Side-chain mutations in a minibinder against a bdelloid NHL repeat-containing protein

The surface covered by the binder was made mostly of β-strands and their connecting loops, drawn from both ends of the target chain. It offered exposed backbone, a patch of aliphatic and aromatic side chains, and several charged residues. The target was an NHL repeat-containing protein from Bdelloidea, possibly a single domain of it, and the binder was a 74-residue miniprotein. All structures were predicted, and every verdict on binding was computed from their interfaces rather than measured.

Target sequence: MDQNGSLYVVDNEKHEVRQYRRGEFQGTVVVGGNGRGNRLDQLDGPTYVFIDRDQSVYVSDYLIPRVIKWIEGATQGIVVAGGQGGGNGLTQLSYPYGVVVDQVGTVYVVDSGNDRIMRWPKGATQGNVIVGGNGRGGESNQLDWPHGLSFDRHGNLYVVDQYNHRVQKFNIVSNA

Starting binder sequence: MRRVQMVVHGELRIEDLPDGGEREILEPFPDDPSLSITLVSLPDADDPDKRVTIQILTDEDGVFVPNSSYESSN

Predicted structure:
């Protein structure tokens, strides 16, 4: 068994991420909690969170927009995707939602406002479109305001294509 | 609009949820019936009269699938 399990909760109106350890009744703020804003110790309307194996916390910081990474115990984050204003360029995001990170640090983010999924290799200054980006719609190569993103235990990527009312599965080849 | 998302890191079972949590297994996950879509409802951290509700995948043993959550609405 047992790794110490934790529950992480992000609430876009509280501008923070709270961690609840097993047996804890009150959570601890582990990201943000310093008022809403665009500083590296703040969040502005965060929507999704992902926790990597080192317990680093990645947050989709919806209104900035950016994905920001907080190493365990840090007092501020590092921008790992976006952070160049809202827009549809390869350095930008628009209303990011779901985020997952693979074992080599590649960030996959749902760029909902642009109806695309972006891949940002660790340390990259721009991302690549891997799903969508072909206009808003219901075709197999399109998305409509997608929200959720996750890997299954076999390495497949699931995308919640919210306004098309479907979940799409992608077989993503990764180097472990 | 208020949006809440919740994920698990490490191994956590349904029975390990904080006090005041409620859960209901809703349905098998369509793409992998060995997984279940599980509704989790917890009291809001700042307002005990509000609840936060989210859907998370669980396996056949009641273990939460890490980093797996759906959209919730409060």

In the starting model, binder residues Gln5, Val7 and His9 paired backbone to backbone with target residues Val10, Tyr8 and Ser6, while binder loops reached the surrounding surface. Each design was made from, and compared with, the best sequence up to that point, called the template. All mutations were in the binder.

The first design carried Asp19Glu, at a loop aspartate that lay against target Phe25. Predicted affinity rose, and the design became the template. Glutamate touched the same ring and kept the same charge. Its extra methylene may have allowed a more comfortable fit, although no new contact accounted for the gain.

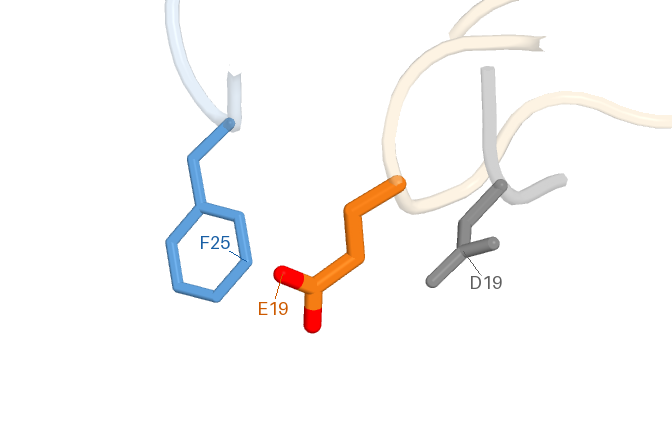
Asp19Glu beside target Phe25, with the old side chain in gray, the new one in orange and the target residue in blue. These views use one predicted model apiece and draw its polar contacts as dashes; the text counts only contacts that most of the models share.

Arg23Ala/Glu60Lys changed a residue in the binder's second strand and another in a loop, neither in steady contact with the target. The pair outperformed the template in silico and was carried forward. The new side chains also found no partner, but binder Ser73 settled against target His165 and Arg166, while binder Met6 and Pro18 left target Leu7. The effect was probably indirect and could not be assigned to either mutation alone.

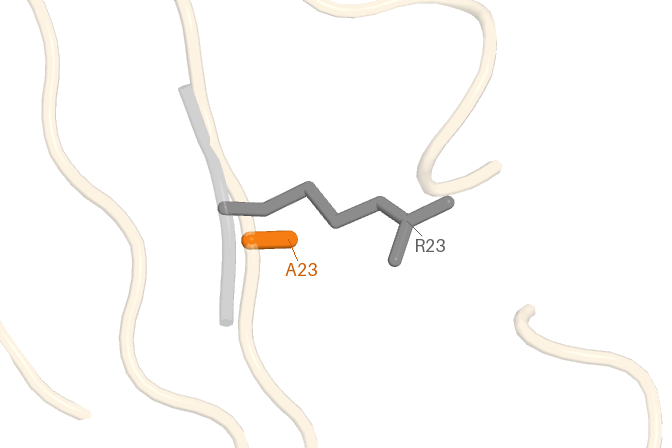
Arg23Ala, with no target residue near enough to be drawn.

Asp44Glu lengthened a loop residue that formed a salt bridge with target Lys14 and sat near the like charge of target Asp11. Predicted affinity fell sharply, and the template was kept. Glutamate held no steady contact, and binder Arg3 came away from target Tyr97. Since the charge was unchanged, the salt bridge seemed to depend on the shorter reach of aspartate.

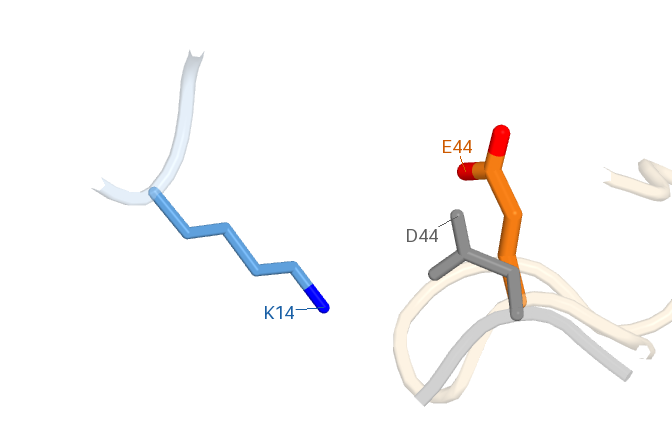
Asp44Glu and target Lys14.

Met6Tyr placed an aromatic ring in the binder's first strand, where methionine rested on target Val9. The mutation was predicted to be very harmful and was dropped. Tyrosine touched both Leu7 and Val9 of the target, but binder Leu42 lost its contact with that leucine, and binder Ser73 lost interactions with target His165 and Arg166. The rigid ring may have crowded a space that suited a more adaptable side chain.

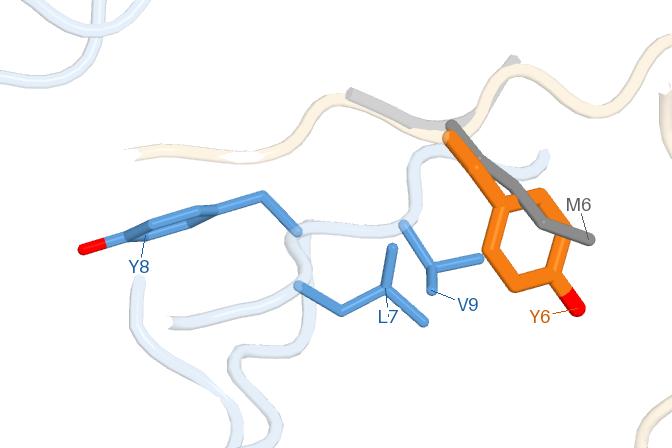
Met6Tyr with target Leu7, Tyr8 and Val9.

Asn67Trp replaced a loop asparagine that leaned on target Phe50 and hydrogen-bonded to the backbone of target Ile51. This design underperformed in silico and was set aside. In an altered pose, tryptophan lay against target Phe151 and Asp152, and binder His9 parted from target Arg53 and Gln55. Fresh contacts elsewhere, with target Leu7 and His147, apparently did not make up for losing a small polar anchor.

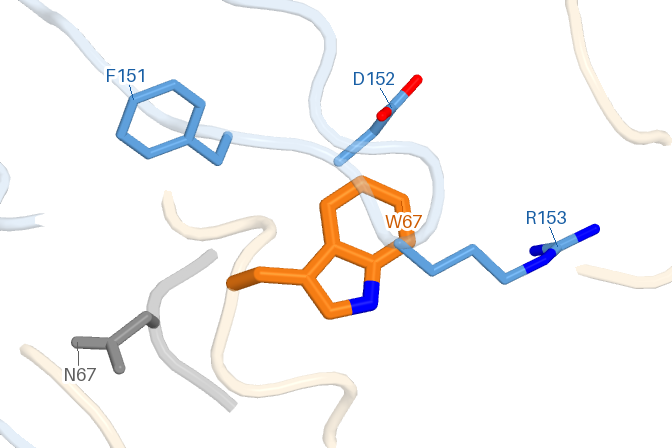
Asn67Trp with target Phe151, Asp152 and Arg153, the old binder superimposed on the new pose.

Ala45Ile enlarged a loop residue that touched target Arg18. Predicted affinity stayed about level, so alanine remained. Isoleucine met target Lys14 and Gln26 instead, suggesting that the loop had room to trade one contact for others of similar worth.

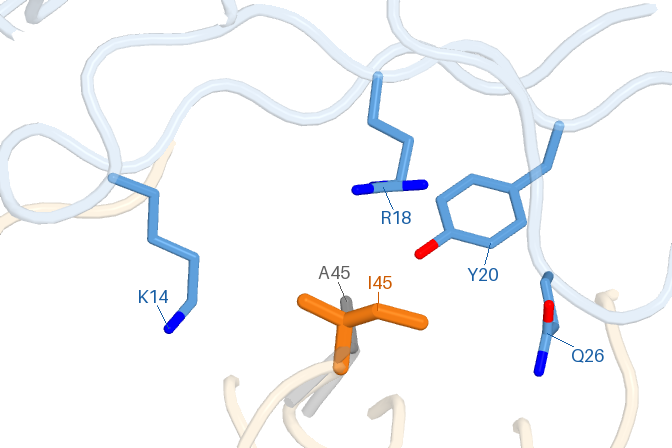
Ala45Ile among target Lys14, Arg18, Tyr20 and Gln26.

Asp16Met removed the charge from a loop residue that both pressed against target Arg22 and formed a salt bridge with it. Predicted affinity fell, leaving the template unchanged. Methionine still touched the arginine but could not pair with its charge, the likely cause of the decline. Binder Leu12 also lost contact with target Leu7.

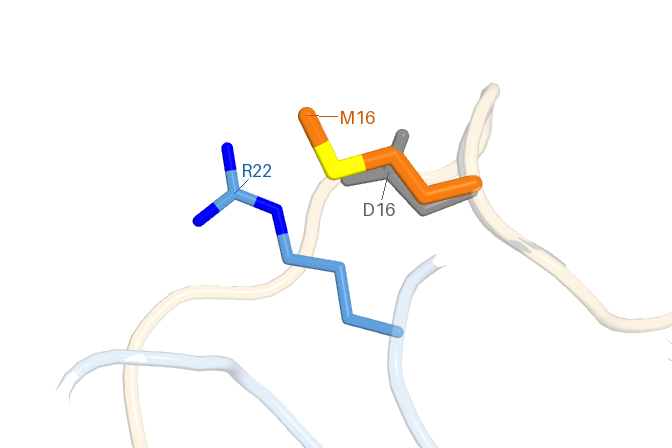
Asp16Met and target Arg22.

Glu11Arg reversed the charge of a loop residue that only grazed target Gly5. The change was predicted to be harmless, but brought no advantage and was not retained. Arginine reached target Asp2 without forming a salt bridge. That opposite charges served equally well suggested that this side chain contributed little.

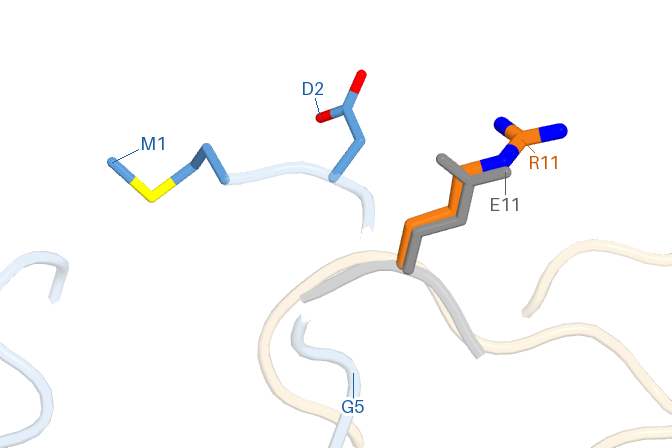
Glu11Arg with target Met1, Asp2 and Gly5.

Asp16Arg put a positive charge in place of the aspartate paired with target Arg22. The design underperformed the template in silico and was discarded. The new arginine made a salt bridge to target Asp2, yet it also lay against the like charge of target Arg22. The new pairing presumably could not repay the loss of the original one and the added repulsion.

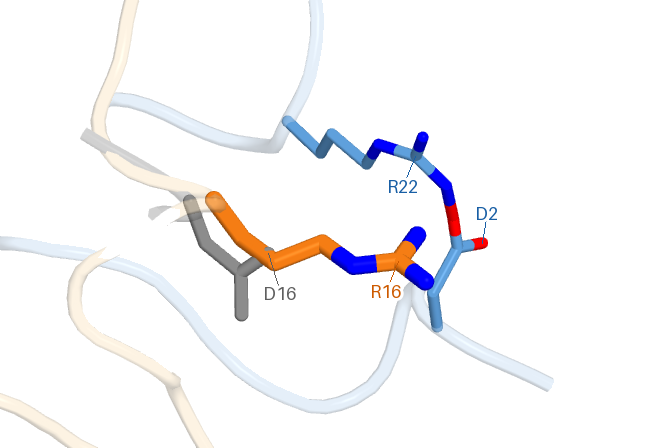
Asp16Arg with target Asp2 and Arg22.

Asp16Lys exchanged the same partner of target Arg22 for lysine. It too was predicted to be harmful, and aspartate stayed. Lysine sat near the arginine with no compensating salt bridge. Methionine, arginine and lysine had each removed the original ion pair and separated binder Leu12 from target Leu7, so the aspartate probably helped to position the loop as well as to match a charge.

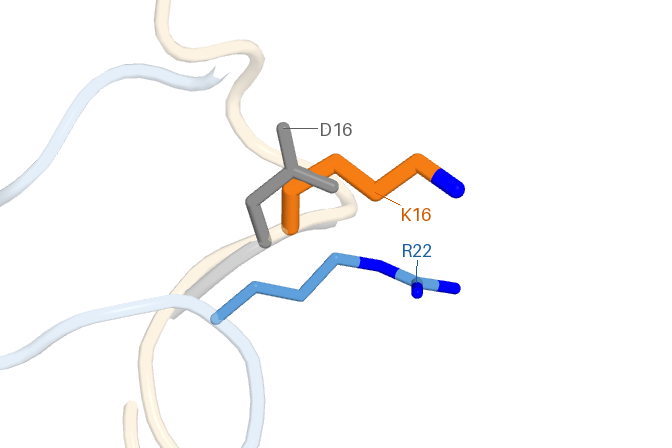
Asp16Lys and target Arg22.

Ile54Gly removed a side chain from the binder's fourth strand that had no steady contact with the target. Predicted affinity rose, and this design became the template. Glycine made no contact either, but the interface shifted. Binder Arg2 gained a salt bridge with target Glu13, and binder Gln5 and Val8 closed onto target Val10 and Leu7, respectively, while binder Met1 and Arg3 gave up backbone hydrogen bonds to target Asn12. Glycine usually destabilizes a strand, but here it may have let the binder's N-terminal segment settle differently.

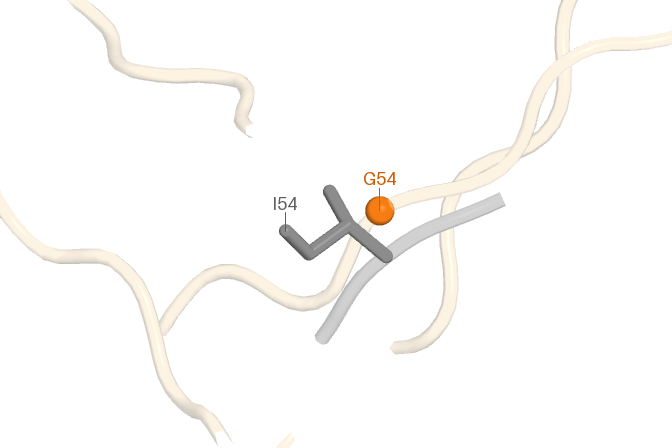
Ile54Gly, with no target residue close enough to be shown.

Asp46Tyr replaced a loop aspartate that formed a salt bridge with target Lys14. The design matched the template in silico and was not adopted. Tyrosine lay against target Lys14 and Glu16 and hydrogen-bonded to target Glu16 and Arg18. These interactions seemed to offset the lost ion pair, perhaps because binder Asp44 remained available to the lysine.

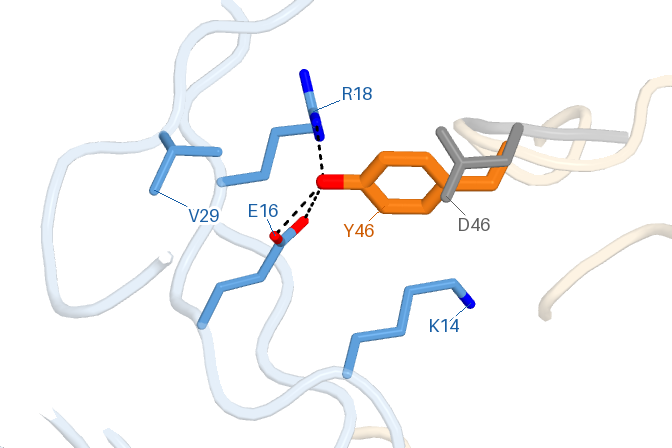
Asp46Tyr with target Lys14, Glu16, Arg18 and Val29.

Ser73His altered the binder's C-terminal tail, where serine touched target His165 and shared a backbone hydrogen bond with it. There was no clear change in predicted affinity, and serine was kept. Histidine rested on target Gln162 instead, in what appeared to be an even exchange.

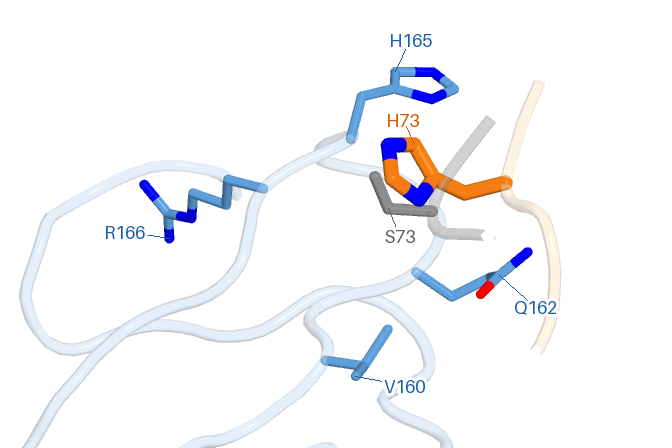
Ser73His with target Val160, Gln162, His165 and Arg166.

Asp31Glu/Ser73Asn changed a loop aspartate that brushed target Tyr158 and Val167, along with the serine bound to target His165. Together the mutations were predicted to be neutral, and neither was carried forward. Binder Glu31 made firmer contact with target Val167, whereas binder Asn73 only skimmed target Gln162. A gain may have cancelled a loss, or both changes may have mattered little.

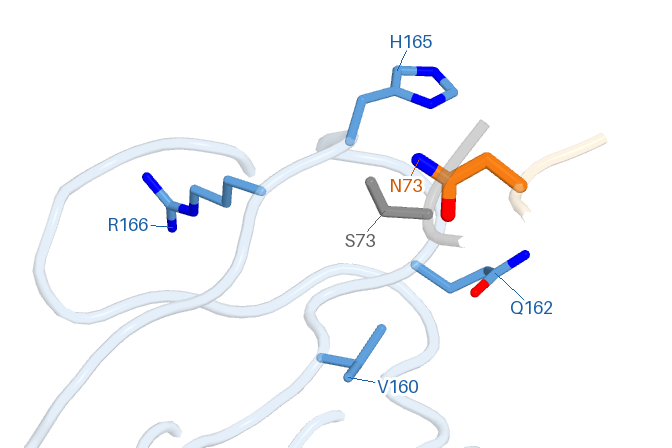
Ser73Asn with target Val160, Gln162, His165 and Arg166.

Asn74Ser shortened the binder's terminal residue, which had only a glancing contact with target His165. Predicted affinity hardly moved, and the template stood. Serine remained at the fringe of target Gln162 and His165, as might be expected of a loosely held chain end.

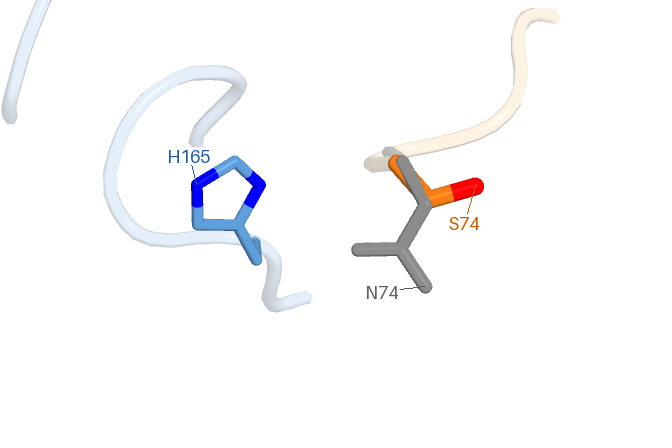
Asn74Ser and target His165.

Met6Leu introduced a branched aliphatic residue where methionine, in this template, lightly touched target Leu7, Tyr8 and Val9. The mutation was predicted to be harmless, though it was not retained. Leucine sat against target Val9. Binder Val7 gained contact with target Ile51, while binder Val8 and Leu42 lost target Leu7 and Tyr20, respectively. Set beside the tyrosine result on an earlier template, this suggested a site suited to moderate aliphatic bulk.

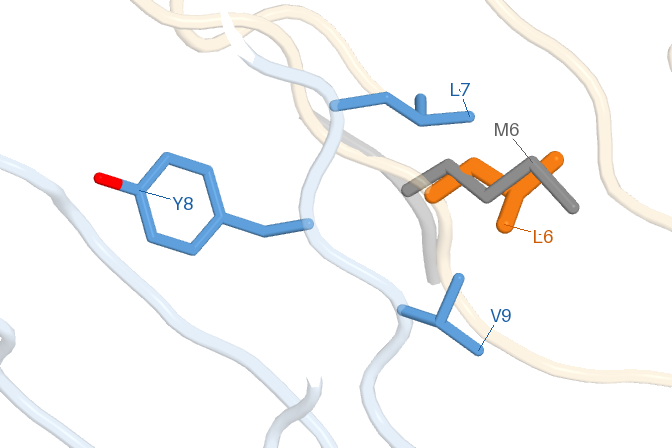
Met6Leu with target Leu7, Tyr8 and Val9.

Leu12Phe enlarged a loop residue nestled among target Gly5, Leu7 and Arg22. In silico the design performed on a par with the template, which was kept. Phenylalanine preserved those contacts and added target Ser6, but binder Gln5 and Glu71 lost hydrogen bonds to target Val49 and Tyr48, respectively. The site seemed able to hold a ring without profiting from it.

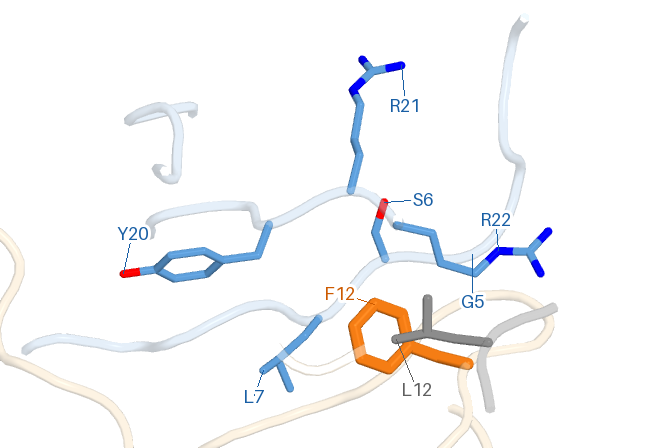
Leu12Phe with target Gly5, Ser6, Leu7, Tyr20, Arg21 and Arg22.

Val4Ile added a carbon to a loop residue that scarcely reached target Val9 and Val10. Predicted affinity was essentially unchanged, and valine stayed. Isoleucine touched target Asp11, and the binder's first three residues formed backbone hydrogen bonds to target Asn12 and Glu13, while binder Arg2 lost its salt bridge to that glutamate. The N-terminus appeared to have alternative arrangements of similar value.

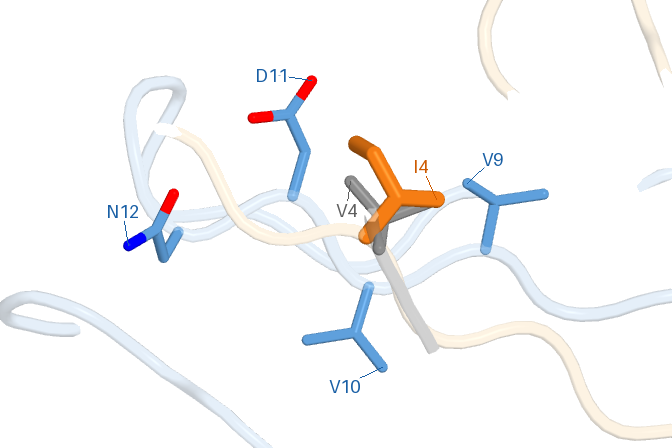
Val4Ile with target Val9, Val10, Asp11 and Asn12.

The best design overall carried Asp19Glu/Arg23Ala/Ile54Gly/Glu60Lys and outperformed the starting sequence in silico by a wide margin. Its interface was predicted with confidence, although none of the mutated residues held a steady target contact in that model.

Final binder sequence: MRRVQMVVHGELRIEDLPEGGEAEILEPFPDDPSLSITLVSLPDADDPDKRVTGQILTDKDGVFVPNSSYESSN

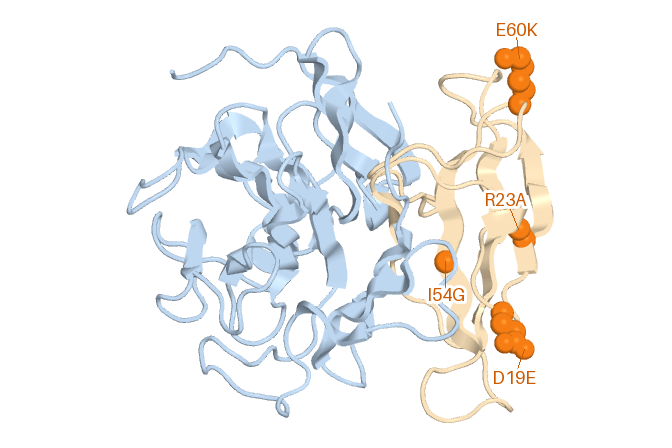
The final complex, with the target in pale blue, the binder in pale orange and the side chains that differ from the start as orange spheres.

Against this target, the predictions favored a binder whose Gln5, Val7 and His9 paired with the backbone of the target strand from Ser6 to Val10, with nonpolar Val8, Leu12 and Leu42 of the binder covering target Leu7. Of these, only position 12 was varied, and it accepted leucine or phenylalanine. Binder position 6 suited methionine or leucine. Around this core, the models preferred short polar side chains: binder Asp16 facing target Arg22, binder Asp44 facing target Lys14, and binder Asn67 at the backbone of target Ile51. Binder Arg2 added salt bridges to target Asp11 and Glu13.

The changes to avoid, by these predictions, were tyrosine at binder position 6, tryptophan at 67, loss of the negative charge at 16, and even the modest lengthening of aspartate to glutamate at 44. Binder positions 4, 11, 45, 46, 73 and 74 tolerated the substitutions tried. The predicted gains came from the rim of the interface or from outside it, with the anchoring side chains left in place.